Biochemist: The target is a probable Fe(2+)-trafficking protein from the Terrabacteria group, or possibly one domain of it: MSRTVHCVKLGKDLPGLEEPPFPGALGERIYENVSAEAYELWKPHLTTIINHYGLNPADPETRRMLRQEMEAFFFGQENLEADNLSPDTVQQ

The starting binder is a nanobody, numbered sequentially along its chain: QVKLQESGGGLVQPGESLTLSCAVSVRDFIVGRLGWYRQAPGKQREMVASIIIGGNTKYLDSVKGRFTVSRDNTKNTVKLQMNSLKPEDTAIYYCNAELVRSGLFYQYWGQGTQVTVSS

The two are predicted to dock like this:
Amino acid sequence: MSRTVHCVKLGKDLPGLEEPPFPGALGERIYENVSAEAYELWKPHLTTIINHYGLNPADPETRRMLRQEMEAFFFGQENLEADNLSPDTVQQ
Amino acid sequence: QVKLQESGGGLVQPGESLTLSCAVSVRDFIVGRLGWYRQAPGKQREMVASIIIGGNTKYLDSVKGRFTVSRDNTKNTVKLQMNSLKPEDTAIYYCNAELVRSGLFYQYWGQGTQVTVSS
Repeated sequence: MSRTVHCVKLGKDLPGLEEPPFPGALGERIYENVSAEAYELWKPHLTTIINHYGLNPADPETRRMLRQEMEAFFFGQENLEADNLSPDTVQQ
Repeated sequence: QVKLQESGGGLVQPGESLTLSCAVSVRDFIVGRLGWYRQAPGKQREMVASIIIGGNTKYLDSVKGRFTVSRDNTKNTVKLQMNSLKPEDTAIYYCNAELVRSGLFYQYWGQGTQVTVSS
């Protein structure tokens, strides 16, 4: 039997995680507000970031950065309003 | 707003040293990679040194042992210590930042700072 949460990432009521993914405020916030399905969407992004930089997930600084990015992934809807996020068209 | 501010360029003699610095002003982004690229007249831009969050560095082969890149993650500042400078190091040096947000990667460039090594 799975619990139901209103998933802020996917915008609907969906099965939640069985327990917080890690201790602390962020883990509890995810447990209360993010569906199991949405959490699975994060895993490919996590893998991409780790592989892109060759990160060691056991490194404490790396873990802090990844948690900060995780928070933006699930809860950062208003972060997409910045029009200047596409500077790649500027001369190289 | 993302803003890169380079400093430390100039004119020096062969064998001398310079330190380049770049301050990255960002809001709501993680600075995943900071680096220095250079472009000499008539040549393609090339990576000189980069450093990622977590501390790993990469260097152009011709500058290994002479150049050292470092970053201060609390200030989002990257520095390039350039020792034993040669005329071949003459170029415009660009700060580059790769930013991460919501699983996406964004590239930003500074305006460049001139380094001239002449006898």

Where is the site?

Structural biologist: Mostly on the target's helices, at H45 to Y53, M65 to L80, T89 and V90, with loop residues such as G54, L55 and Q91 alongside. All structures and binding changes here are computed, and none is confirmed by measurement. The starting nanobody has no reliable pose. Each candidate is compared with the parent sequence, meaning the best design so far.

Biochemist: Binder G32, in CDR1, has no contacts we can assign. What is the expected outcome of G32->D?

Structural biologist: Probably diminished binding. The pose stays uncertain, so contacts cannot say why.

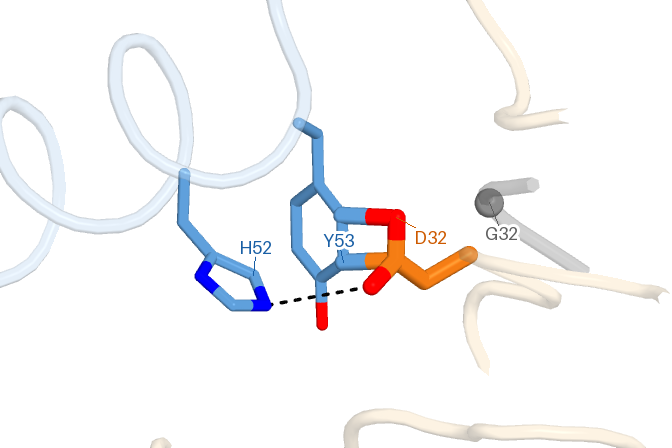
G32->D near target H52 and Y53, with the old side chain gray, the new one orange and target residues blue. In every panel, a dashed line is a polar contact in that particular model; some don't hold up in repeat predictions, and the text doesn't count them.

Biochemist: Binder V100, in CDR3, also lacks known partners. How does binding shift, if at all, with V100->N?

Structural biologist: Downward, by prediction. The polar amide brings no dependable pose, and the cause is unclear.

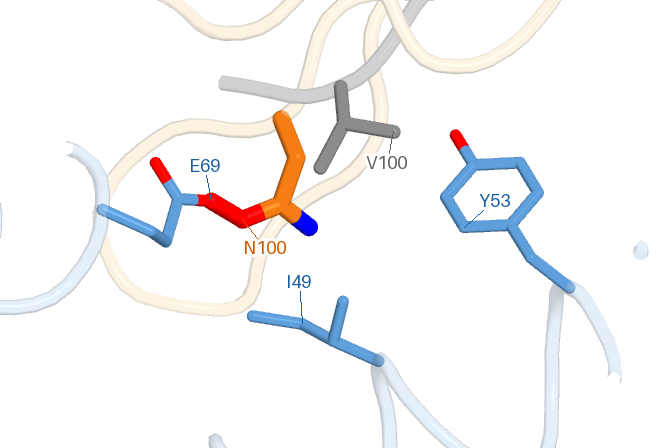
V100->N near target I49, Y53 and E69.

Biochemist: Binder L104, in CDR3, is likewise unplaced. Does L104->F hurt or help?

Structural biologist: It helps predicted binding greatly, and this becomes the parent sequence. A defined pose appears, though F104 only grazes target L80. The aromatic ring may favor a loop shape that fits the site, but that is an inference.

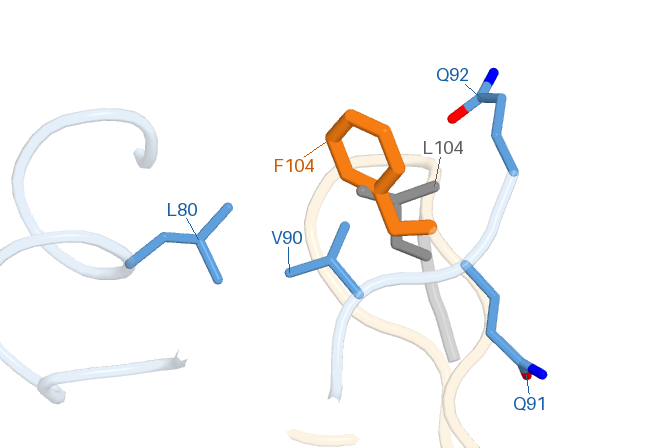
L104->F near target L80, V90, Q91 and Q92.

Biochemist: Binder G32 now brushes target Y53, and binder G54, in CDR2, hydrogen-bonds to it backbone to backbone. Predict the consequence of G32->N with G54->I.

Structural biologist: Probably much weaker engagement, with no reliable pose. Either added side chain could crowd target Y53, and I cannot separate them.

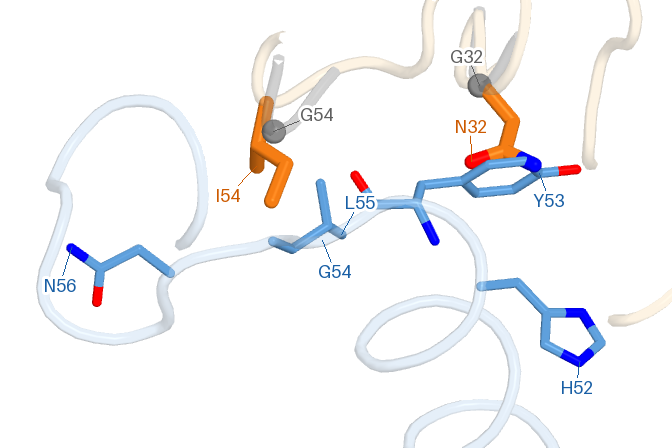
G32->N and G54->I, laid onto the parent's pose, near target H52, Y53, G54 and L55.

Biochemist: Binder I30, in CDR1, rests against target M65 and E69. What do you expect from I30->V?

Structural biologist: Probably greatly diminished binding. The pose becomes uncertain. Valine is one carbon smaller and may not reach far enough toward M65.

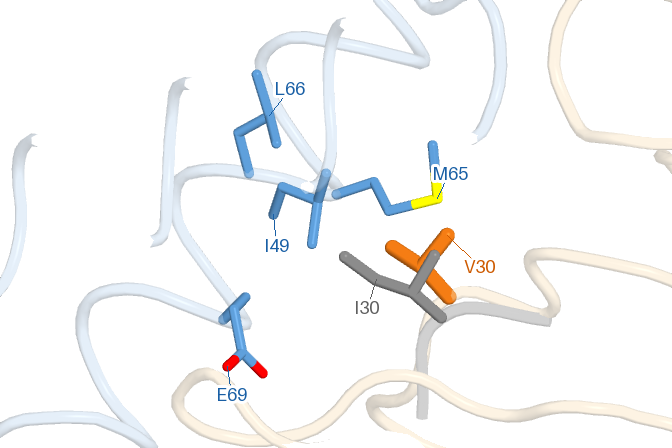
I30->V, laid onto the parent's pose, near target I49, M65, L66 and E69.

Biochemist: And how does binding shift if that same isoleucine changes by I30->R?

Structural biologist: Sharply downward in the prediction, again without a settled pose. Arginine has reach, but its charge may suit the greasy M65 surface poorly, even with E69 nearby.

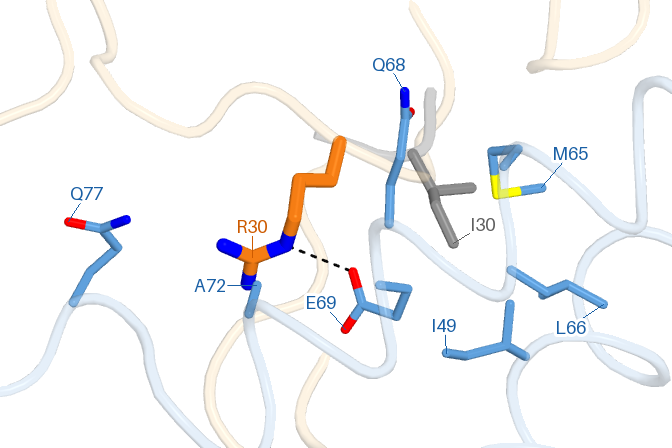
I30->R near target I49, M65, L66 and E69.

Biochemist: In CDR3, binder S102 hydrogen-bonds through its backbone to target E69, lies against A72 and bonds to that residue's backbone. Binder Y108 leans on target T89. Does S102->I with Y108->R hurt or help?

Structural biologist: The pair hurts predicted binding badly, leaving no trustworthy pose. Isoleucine may be too bulky against the helix, but arginine could contribute too.

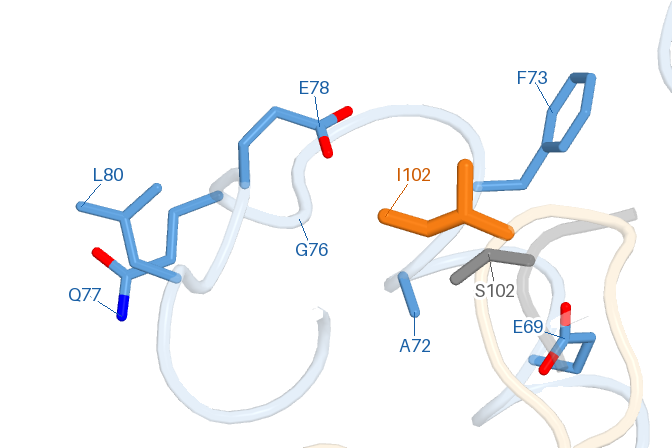
S102->I near target E69, A72, F73 and G76.

Biochemist: Back to binder G54 and its backbone bond with target Y53. What does G54->S do to engagement?

Structural biologist: Probably little, and the parent sequence stays. Serine keeps the bond and adds contact with the target's own G54. A bond between backbones can evidently tolerate a small side chain here.

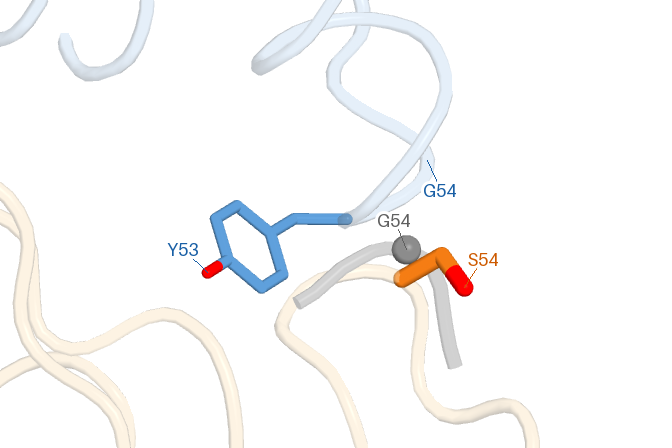
G54->S near target Y53 and G54.

Biochemist: Binder R101, in CDR3, forms a salt bridge with target D83. What is the expected outcome of R101->Y?

Structural biologist: Probably improved binding, and it is carried forward. Tyrosine settles against target A72, the pose shifts, and binder F29 leaves target L85. A ring against the helix may be worth more than the salt bridge, since water competes for exposed charges.

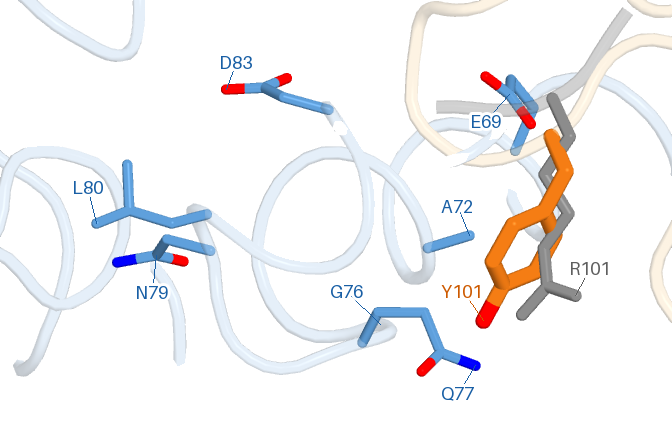
R101->Y near target A72, G76, L80 and D83.

Biochemist: Binder G103, in CDR3, makes a backbone hydrogen bond to target E69. How does binding shift with G103->V?

Structural biologist: Far downward, as modelled. Valine touches target F73 but loses the E69 bond. Binder S102 gives up its bond to A72 and gains a backbone bond to target H45. The turn may need glycine's flexibility.

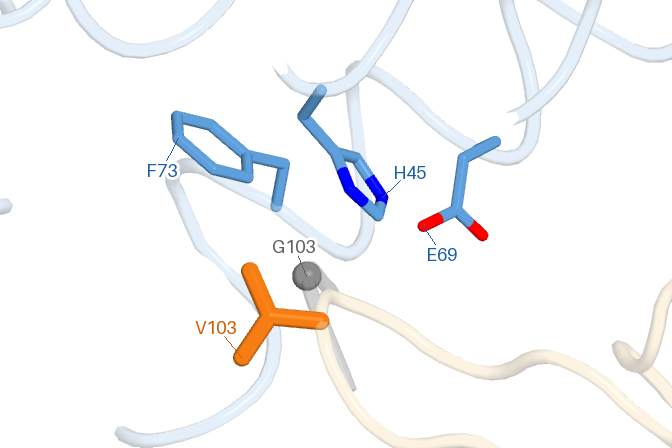
G103->V near target H45, E69 and F73.

Biochemist: Take that E69-bonded glycine again, plus binder Y108, now without a steady partner. Does G103->R with Y108->W hurt or help?

Structural biologist: The prediction is that it hurts. R103 only skims target T48, and W108 finds no lasting contact. The pose moves, with binder S102 coming off A72 and bonding to H45. The resemblance to the valine candidate suggests position 103, though the substitutions are not separated.

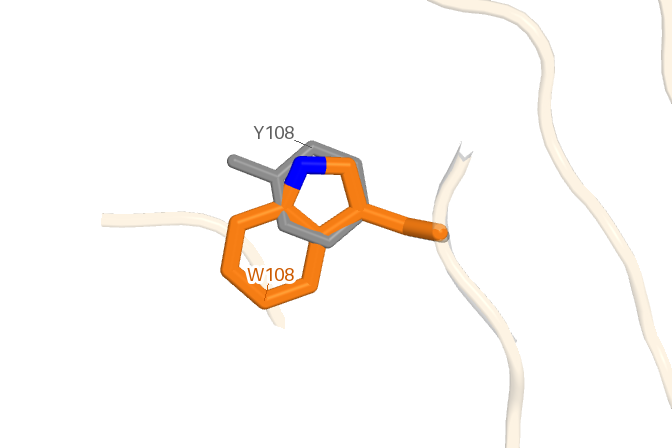
Y108->W, with the old binder laid onto the new pose and no target residue close enough to draw.

Biochemist: Binder F105, in CDR3, sits against target H45, T48 and Y53. Predict the consequence of F105->S.

Structural biologist: Probably no real change in engagement, so F105 stays. Serine holds no steady contact, the pose shifts, and binder V100 leaves target I49. The contacts do not explain why those losses cost so little.

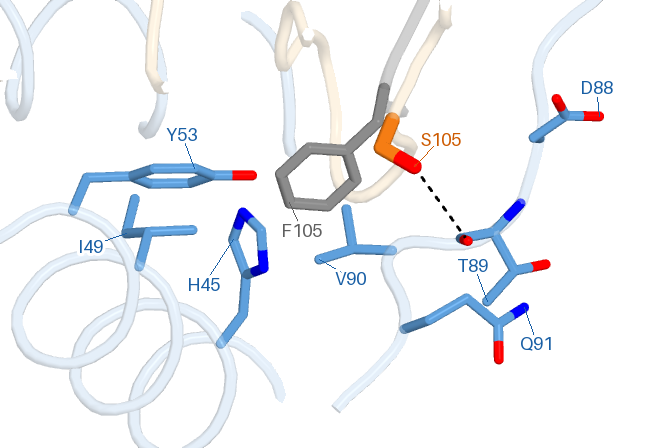
F105->S near target H45, I49 and Y53.

Biochemist: Binder S102 still bonds to target E69 and A72 and rests on the latter. What do you expect from S102->V alone?

Structural biologist: Probably greatly diminished binding. Valine keeps the E69 bond and A72 packing but has no hydroxyl for the A72 backbone. That loss or its branched bulk could be responsible.

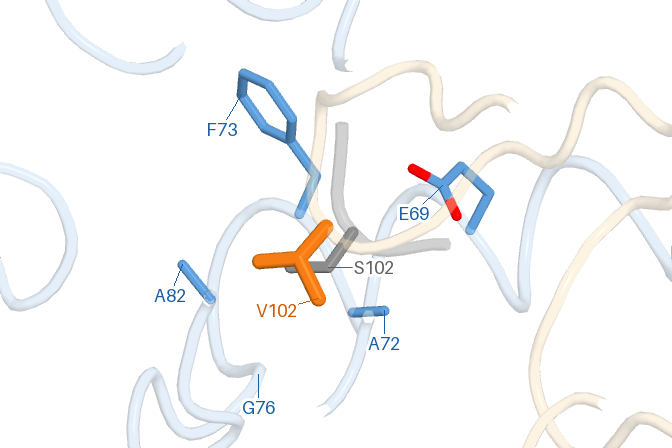
S102->V near target E69, A72 and F73.

Biochemist: Binder D28, in CDR1, lightly touches target Q68. Does binding shift with D28->H?

Structural biologist: Not appreciably in the prediction, and D28 is kept. H28 bonds to Q68 through its backbone, which needs no particular side chain.

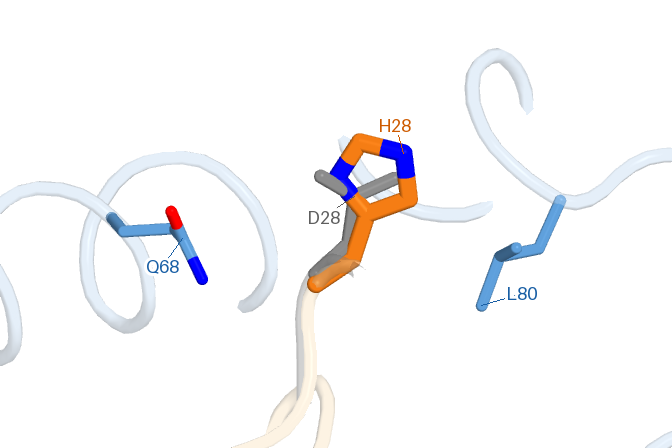
D28->H near target Q68 and L80.

Biochemist: With binder G32 grazing target Y53, and S102 holding E69 and A72, does G32->V with S102->Y hurt or help?

Structural biologist: It is predicted to hurt severely, and no pose is dependable. Both substitutions add bulk, so either could clash.

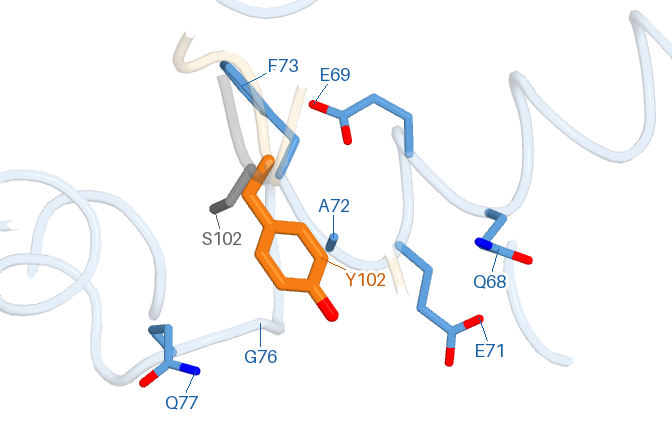
S102->Y, laid onto the parent's pose, near target E69, A72, F73 and G76.

Biochemist: Predict the consequence of S102->L alone, at that same spot against E69 and A72.

Structural biologist: Probably far weaker engagement, with no stable placement. Leucine branches farther from the backbone than valine, so the shared problem may be size.

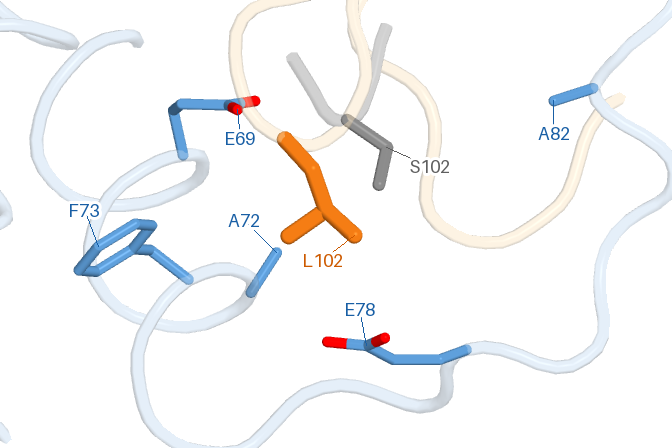
S102->L near target E69, A72 and F73.

Biochemist: What is the expected outcome of G32->R, replacing the binder glycine that brushes target Y53?

Structural biologist: Probably much diminished binding, and the pose is unresolved. Every candidate with a side chain here fares worse, whatever its charge, which suggests little room.

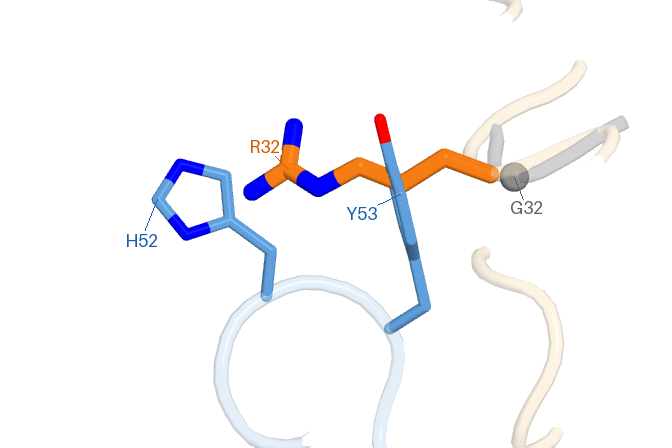
G32->R, laid onto the parent's pose, near target H52 and Y53.

Biochemist: Binder I30 contacts target M65 and E69, while S102 bonds to E69 and A72. How does binding shift with I30->M and S102->A together?

Structural biologist: Upward, by prediction, and both are carried forward. M30 lies against target L55 and M65. A102 keeps the E69 backbone bond and A72 packing, and in the shifted pose binder V100 gains contact with E69. Flexible methionine may suit the hydrophobic patch, and the serine hydroxyl seems dispensable in this pairing. Neither substitution can take the credit alone.

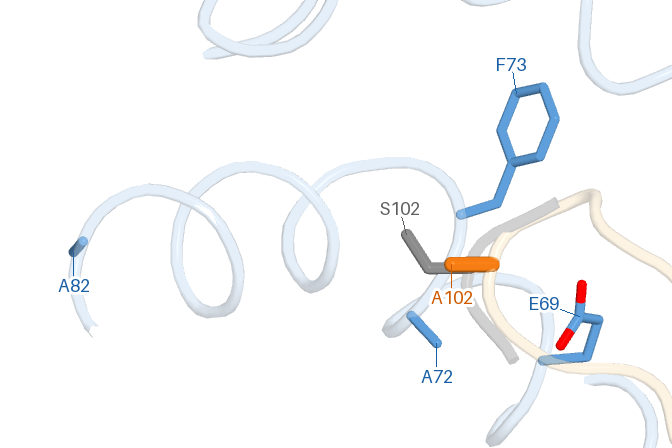
S102->A near target E69, A72 and F73.

Biochemist: Which design is best overall?

Structural biologist: That one, combining L104->F, R101->Y, I30->M and S102->A. It has a confident modelled interface and far better predicted binding than the start: QVKLQESGGGLVQPGESLTLSCAVSVRDFMVGRLGWYRQAPGKQREMVASIIIGGNTKYLDSVKGRFTVSRDNTKNTVKLQMNSLKPEDTAIYYCNAELVYAGFFYQYWGQGTQVTVSS

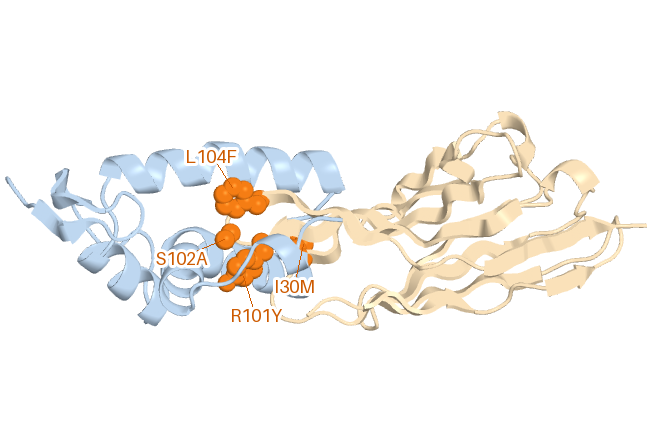
The final complex, with the target pale blue, the binder pale orange and side chains that differ from the start as orange spheres.

Biochemist: So what does this target want from a binder?

Structural biologist: The predictions favor a CDR3 that hugs the helix at target E69 and A72. That means an aromatic residue at binder 101 against A72 and L80, then a small residue at 102 and glycine at 103, both offering backbone bonds to E69. They also favor phenylalanine at 104, despite its slight direct contact, and a sizeable nonpolar side chain at 30 for target L55 and M65.

Target Y53 is the other hub. Binder I52, I53, V100 and F105 pack around it, G54 bonds to its backbone, and E98 hydrogen-bonds to it and to H52, which R33 also engages. Binder Y106 and Y108 cover target V90. Many of these positions are unvaried, so their requirements remain open, while 28, 54 and 105 each tolerate a substitution. The predictions argue against replacing glycine at 32 or 103, putting anything larger than serine at 102, and using valine or arginine at 30.